# Replacements in a minibinder against an Enterobacterales bacteriophage protein

The target, a bacteriophage protein from Enterobacterales, presents a mixed surface to a binder. Oily side chains from several helices lie beside lysines and arginines, and a strand offers its backbone for pairing. A binder must therefore cover the nonpolar ground, place its charges sensibly among the basic residues, and satisfy the strand's hydrogen bonds, all at once. The starting point was an 82-residue minibinder. Its second strand was modelled alongside the target strand, and two of its helices lay against the target's helices.

Target sequence: MAGQWRGSGGSKIARIRREIAELNSMQTRVGWMESARYADGKPVAGIAVVQEYGTEDLTIPPRSFMRTTQDEKKIEWDSNMKKGFTAVIKGTRTSAQVMEALGLMAAGDVRKKITQIFTPPLAISTIKARARKAGPSARAISIKPLNDSGLMLATLTHVVTGGDE

Starting binder sequence: MRRRYRLRRNFGGIFFEFRVGEKDNDIGELEKFLEKIAAIVDARVAGDDDEEEEEEEFFEELEEYDEDFFELVEALLEVVLE

The two are predicted to dock like this:
Amino acid sequence: MAGQWRGSGGSKIARIRREIAELNSMQTRVGWMESARYADGKPVAGIAVVQEYGTEDLTIPPRSFMRTTQDEKKIEWDSNMKKGFTAVIKGTRTSAQVMEALGLMAAGDVRKKITQIFTPPLAISTIKARARKAGPSARAISIKPLNDSGLMLATLTHVVTGGDE
Amino acid sequence: MRRRYRLRRNFGGIFFEFRVGEKDNDIGELEKFLEKIAAIVDARVAGDDDEEEEEEEFFEELEEYDEDFFELVEALLEVVLE
């Protein structure tokens, strides 16, 4: 009696266990590859580390864009993970697809945080006021903090790695 | 408590790692509920008189989790019971 249902339901449970194990073996990572470099050859990742943690003497204060994003978004990321894995259970997506979508979302959230930190709202309103007063050439003057972060934003990426790696 | 997301130096850069299945998060709890689902399936096959009470306790416990987790575990149960 138990063997018939176990044969059908056991196969489904075994598949689901494998999907959970596969998902647990995967990692999504957001950051910068070593190949991303400023024009002077400095790695963007190195600059990002300095901006994230600051220096010990505080000449560069910590900007905490990765840690703050994590703290602010972890509930939202967890919710999207659960919804994504529901699709895996139903067979409409793979674990790799779910982790890729989460990486894309998390990278977007980090980009948004970098923009907020390096372009504070008061500085933006001040820049707009300067641009109106300075006339047609004002565009060139005003966005130094954004220029410093521009390559960080452009080269931020995500990668999904599996348990075999 | 361990962080689900952490900064790591891999691939020559700075990353934070989004992990699934940490034991202190809801996905890690999913394996616990998978075992409970297996027990419910076994009870239904055996015709156990306690089946309905065990299912009520299952859903009561599940209500302590957020709605997304509830929907996930419910989808698990539906797929297994099909």

Computation alone decided whether a replacement was held to help, hurt or make no difference to binding, and it supplied the structures too; nothing was measured. Each round was compared with the current lead, the best design up to that point.

Round 1. L to M at position 76 of the binder, on helix 3, was predicted to yield a tighter binder of the target than the starting design. Both the old leucine and the new methionine rested against target I16 and I89. Since the two side chains are nonpolar and touched the same residues, the local contacts do not explain the gain. Small changes elsewhere went both ways. M76 was carried forward.

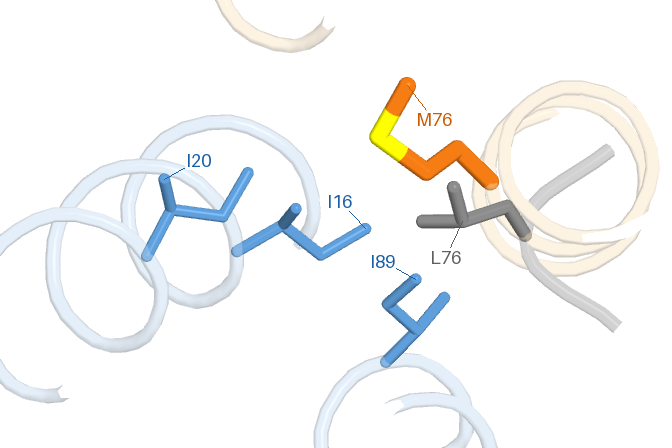
Close-up of L to M at position 76, with target residues I16, I20 and I89 drawn. Each close-up shows one of several predicted models, with close polar atoms joined by dashes; the text goes by what most predictions agree on, which may be fewer bonds.

Round 2. Per the model, E to Y at position 82, the binder's last residue, probably impaired recognition of the target. The glutamate had only grazed target K12, and the tyrosine made no lasting contact with the target at all. The predicted pose also shifted, with contacts gained and lost elsewhere. Loss of a negative charge near a lysine may have contributed. E82 was kept.

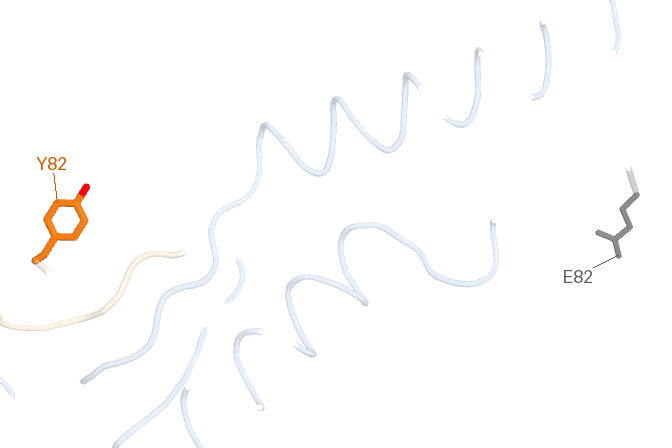
Close-up of E to Y at position 82, with the old binder laid onto the new pose; no target residue is close enough to be drawn.

Round 3. With F to W at position 16, in strand 2, and A to G at position 75, on helix 3, binding was predicted to come out far weaker than for the current lead. F16 had paired backbone to backbone with target V30 while its ring lay against M66, Q70 and W77 of the target. A75 had only brushed target I89 and K90. The model could not place the altered complex reliably. Tryptophan's extra bulk may not have suited the site, but the round cannot separate the two replacements. Neither was kept.

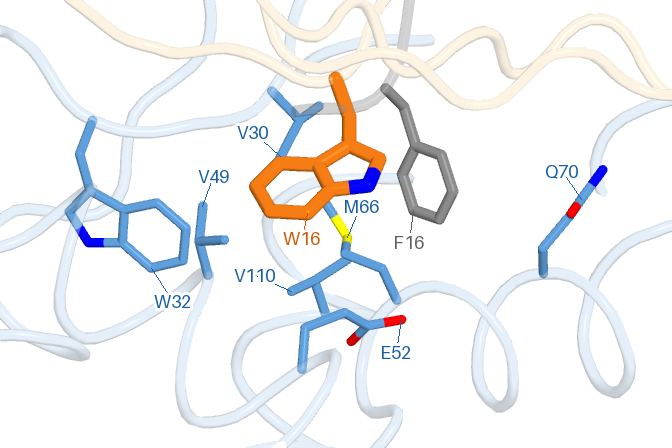
Close-up of F to W at position 16, with target residues V30, W32, V49, E52, M66, Q70 and V110 drawn.

Round 4. The replacements were G to A at position 13, in strand 2, and L to D at position 72, on helix 3; their combined effect, as predicted, was to boost binding. G13 had made slight contact with target A45, whereas A13 rested against target M33. L72 had covered target F85, T86 and I89; D72 kept F85 and formed a salt bridge with target K82. Pairing opposite charges plausibly helped, though the two contributions were not isolated. Both replacements entered the current lead.

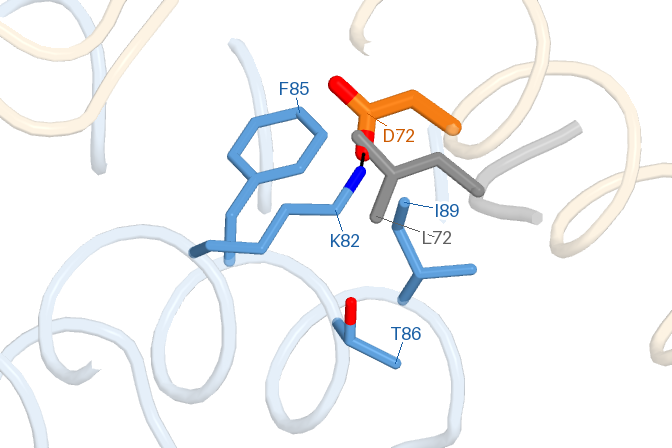
Close-up of L to D at position 72, with target residues K82, F85, T86 and I89 drawn.

Round 5. In the computational comparison, A to F at position 75, on helix 3, was predicted to weaken binding severely. The alanine had lightly met target I89; the phenylalanine instead lay against target M81 and K82, and the whole pose shifted. Binder R3 lost its contacts with those same two target residues, and binder Y5 lost target Q70. The much larger side chain was probably hard to accommodate here. A75 was retained.

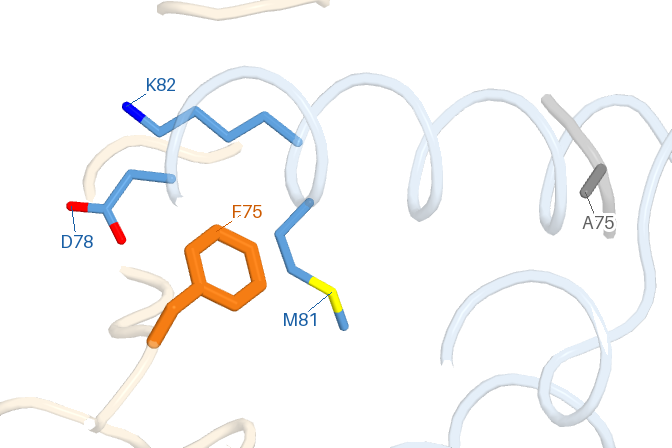
Close-up of A to F at position 75, with the old binder laid onto the new pose and target residues M81, K82 and D78 drawn.

Round 6. V to M at position 20, in strand 2, and I to H at position 27, on helix 1, were together predicted to yield a binder equivalent to the current lead. V20 had sat among target L23, M81, F85 and M99; M20 kept all four and added G84. I27 had just reached target N24, while H27 touched target A21. Both side chains at position 20 are nonpolar, which may be why the change was tolerated, although opposing effects from the pair cannot be excluded. The lead stayed as it was.

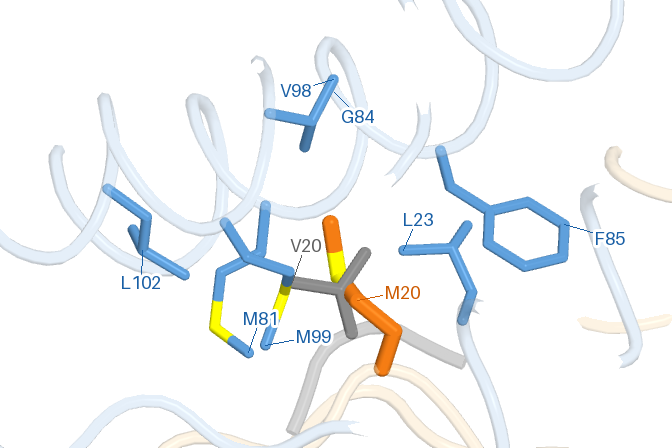
Close-up of V to M at position 20, with target residues L23, M81, G84, F85, V98, M99 and L102 drawn.

Round 7. Per the model, L to M at position 34 and D to M at position 42, both on helix 1, probably impaired recognition of the target, and by a wide margin. M34 held L34's contacts with target I16 and R17 and added I13. D42, however, had formed a salt bridge with target R6, and M42 lay against target W5 instead. The lost charge pairing is a plausible cause, but the replacements were not tested apart. Neither was kept.

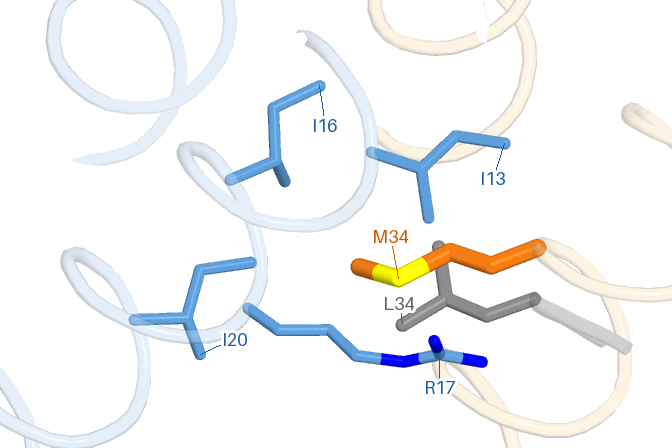
Close-up of L to M at position 34, with target residues I13, I16, R17 and I20 drawn.

Round 8. With L to Q at position 81, near the end of helix 3, binding was predicted to come out much weaker than for the current lead. The leucine had no lasting contact with the target in that lead, and the glutamine variant could not be placed with confidence. The contacts therefore do not explain the loss. L81 was retained.

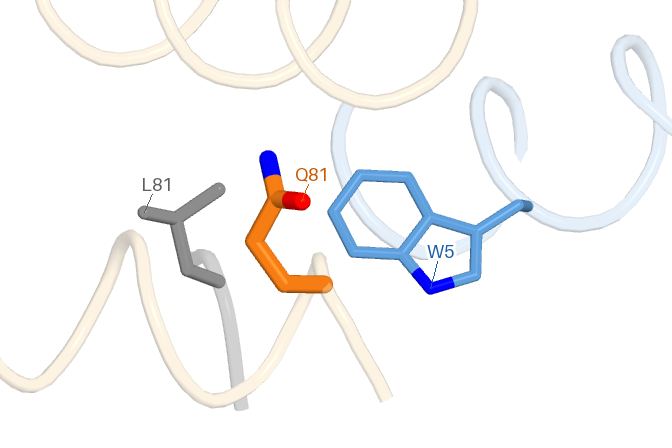
Close-up of L to Q at position 81, with the variant laid onto the earlier design's pose and target residue W5 drawn.

Round 9. The predicted effect of V to G at position 41, on helix 1, was to leave binding about as it was. The valine had rested against target W5, and the glycine, with no side chain to offer, only skimmed it. That contact probably contributed little. V41 remained in the lead.

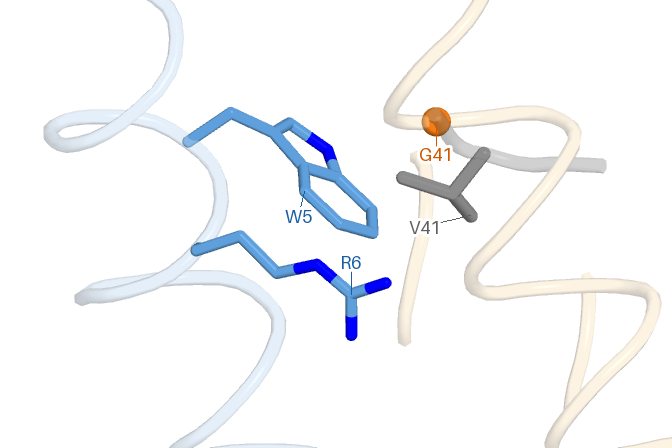
Close-up of V to G at position 41, with target residues W5 and R6 drawn.

Round 10. In the computational comparison, L to R at position 34, on helix 1, with D to Q at position 68, on helix 3, was predicted to weaken binding greatly. L34 had covered target I16 and R17, and the backbone of D68 had hydrogen-bonded to target K82. No dependable pose emerged for the variant. Arginine would bring positive charge towards the target's own R17, a likely source of repulsion, but the share of each replacement is unknown. Both were dropped.

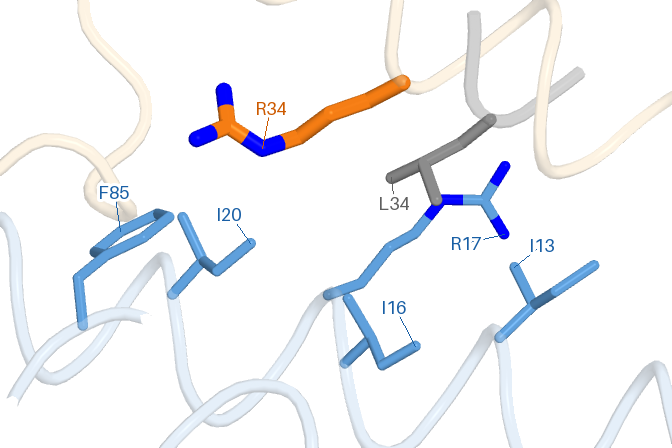
Close-up of L to R at position 34, with the variant laid onto the earlier design's pose and target residues I13, I16, R17, I20 and F85 drawn.

Round 11. I to S at position 14, in strand 2, was predicted to yield a far looser binder of the target. The isoleucine had paired backbone to backbone with target W32 and covered target A45, V49 and E52. The serine made only slight contact with target V30, G31 and W32. A small, polar side chain probably could not replace the lost nonpolar cover. I14 was kept.

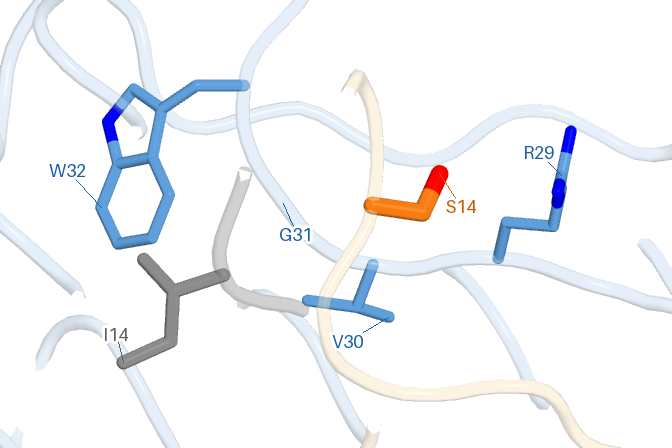
Close-up of I to S at position 14, with the old binder laid onto the new pose and target residues R29, V30, G31 and W32 drawn.

Round 12. Per the model, F to K at position 16, in strand 2, probably impaired recognition of the target badly. In the lead, F16 paired with the backbone of target V30 and lay against M66, Q70, W77 and V110 of the target. With lysine there, the complex could not be modelled reliably. A charged side chain is likely a poor substitute for an aromatic one in this largely nonpolar setting. F16 stayed.

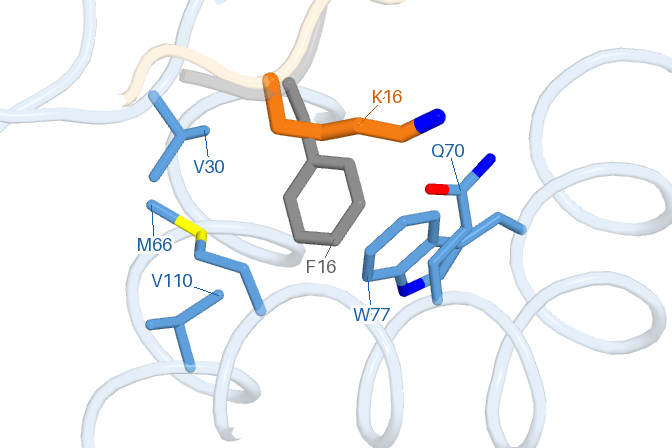
Close-up of F to K at position 16, with target residues V30, M66, Q70, W77 and V110 drawn.

Round 13. With Y to R at position 5, in strand 1, binding was predicted to come out far weaker than for the current lead. Y5 had lain across target Q70, K74, W77 and M81; R5 held no lasting contact, and the pose shifted. Contacts from binder R3 and A13 were lost as well. Positive charge introduced beside target K74 may have been unfavorable. Y5 was retained.

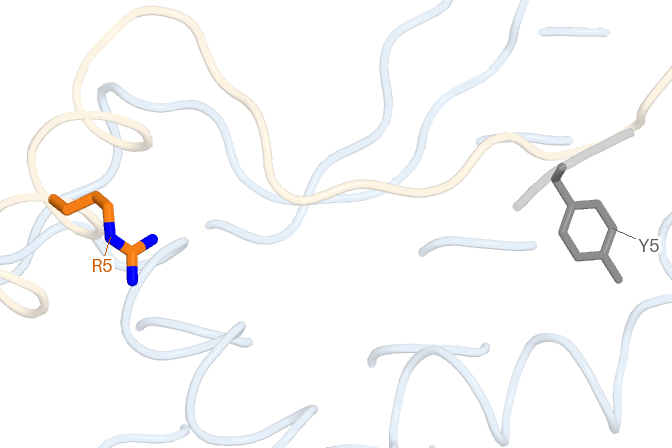
Close-up of Y to R at position 5, with the old binder laid onto the new pose; no target residue is close enough to be drawn.

Round 14. I to L at position 14 and F to H at position 18, both in strand 2, were predicted in combination to reduce binding sharply. I14 had its backbone pairing with target W32 and its cover of A45, V49 and E52. F18 paired with the backbone of target T28 and touched T28, V30, W77, M81, L102 and A106. Neither new residue could be placed with confidence. Histidine is more polar than phenylalanine and may have suited these surroundings less, but the round does not show which replacement did the harm. Both were rejected.

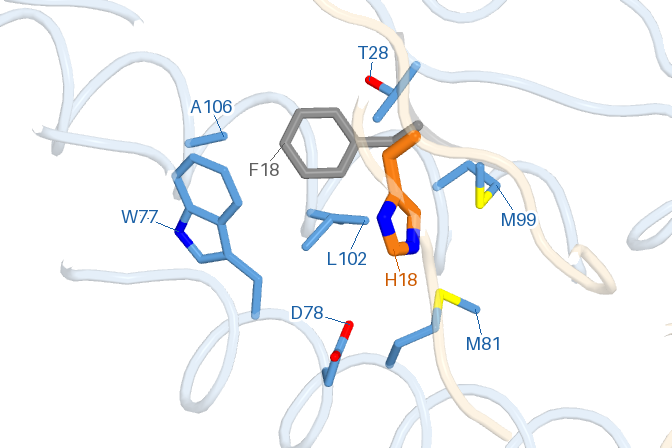
Close-up of F to H at position 18, with target residues T28, W77, D78, M81, M99, L102 and A106 drawn.

Round 15. In the computational comparison, R to V at position 3, in strand 1, was predicted to strengthen binding. R3 had rested against target M81, K82 and F85, with its positive charge close to that of K82. V3 lay against target W77, D78 and M81, and its backbone hydrogen-bonded to D78. Relief of the like-charge clash probably helped. V3 joined the current lead.

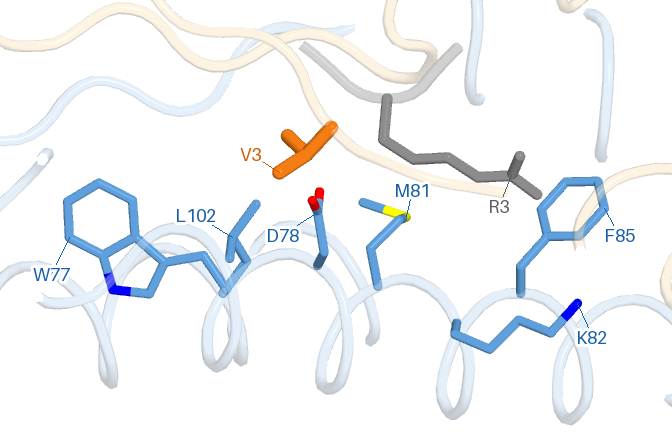
Close-up of R to V at position 3, with target residues W77, D78, M81, K82, F85 and L102 drawn.

Round 16. F to A at position 18, in strand 2, was predicted to yield a binder equivalent to the current lead. The alanine gave up the ring's contacts with target V30, W77, L102 and A106 but kept the backbone pairing with target T28. Binder Y5 gained a hydrogen bond to target D78, while binder V3 lost its own. The retained backbone pairing may account for the tolerance. F18 stayed in the lead.

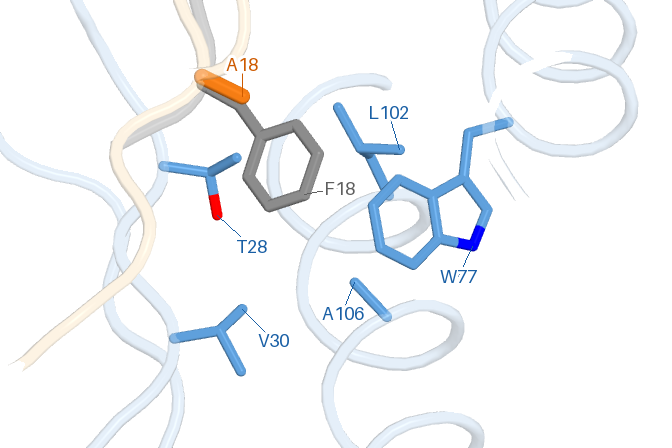
Close-up of F to A at position 18, with target residues T28, V30, W77, L102 and A106 drawn.

The best design overall was the lead from round 15, which carries V3, A13, D72 and M76. It was predicted to bind far better than the starting design.

Final binder sequence: MRVRYRLRRNFGAIFFEFRVGEKDNDIGELEKFLEKIAAIVDARVAGDDDEEEEEEEFFEELEEYDEDFFEDVEAMLEVVLE

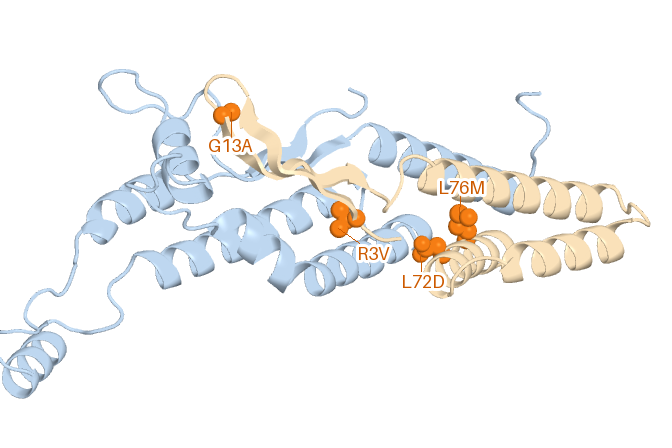
The whole final complex, with the target in pale blue, the binder in pale orange, and the side chains that differ from the start shown as orange spheres.

Taken together, the predictions favor a binder whose second strand pairs with the target strand and presents nonpolar side chains beside it. Position 16 appears to need phenylalanine, set among target M66, Q70, W77 and V110: lysine failed there alone, and tryptophan failed alongside a second replacement. Position 14 favors isoleucine over serine; leucine was tried only in a failed pair. Position 18 is less clear, since alanine matched phenylalanine, while histidine was tested only with that same leucine. In strand 1, tyrosine suits position 5 better than arginine, and valine suits position 3 better than arginine.

On helix 3, a small residue is preferred at position 75 over phenylalanine, and methionine at position 76 over leucine. Aspartate at position 72 can pair with target K82, though its benefit was seen only together with alanine at position 13. Leucine at position 81 is worth keeping even though its role is unexplained, and glutamate is preferred to tyrosine at position 82. On helix 1, leucine at position 34 is the safer choice, since methionine and arginine each failed in a pair, while position 41 tolerates glycine.

The main things to avoid are added positive charge near the target's lysines and arginines, polar or charged side chains at positions 14 and 16, and large bulk at position 75. Acidic residues are best placed where they can meet target K82, R17 or R6, leaving the nonpolar ground to oily and aromatic side chains.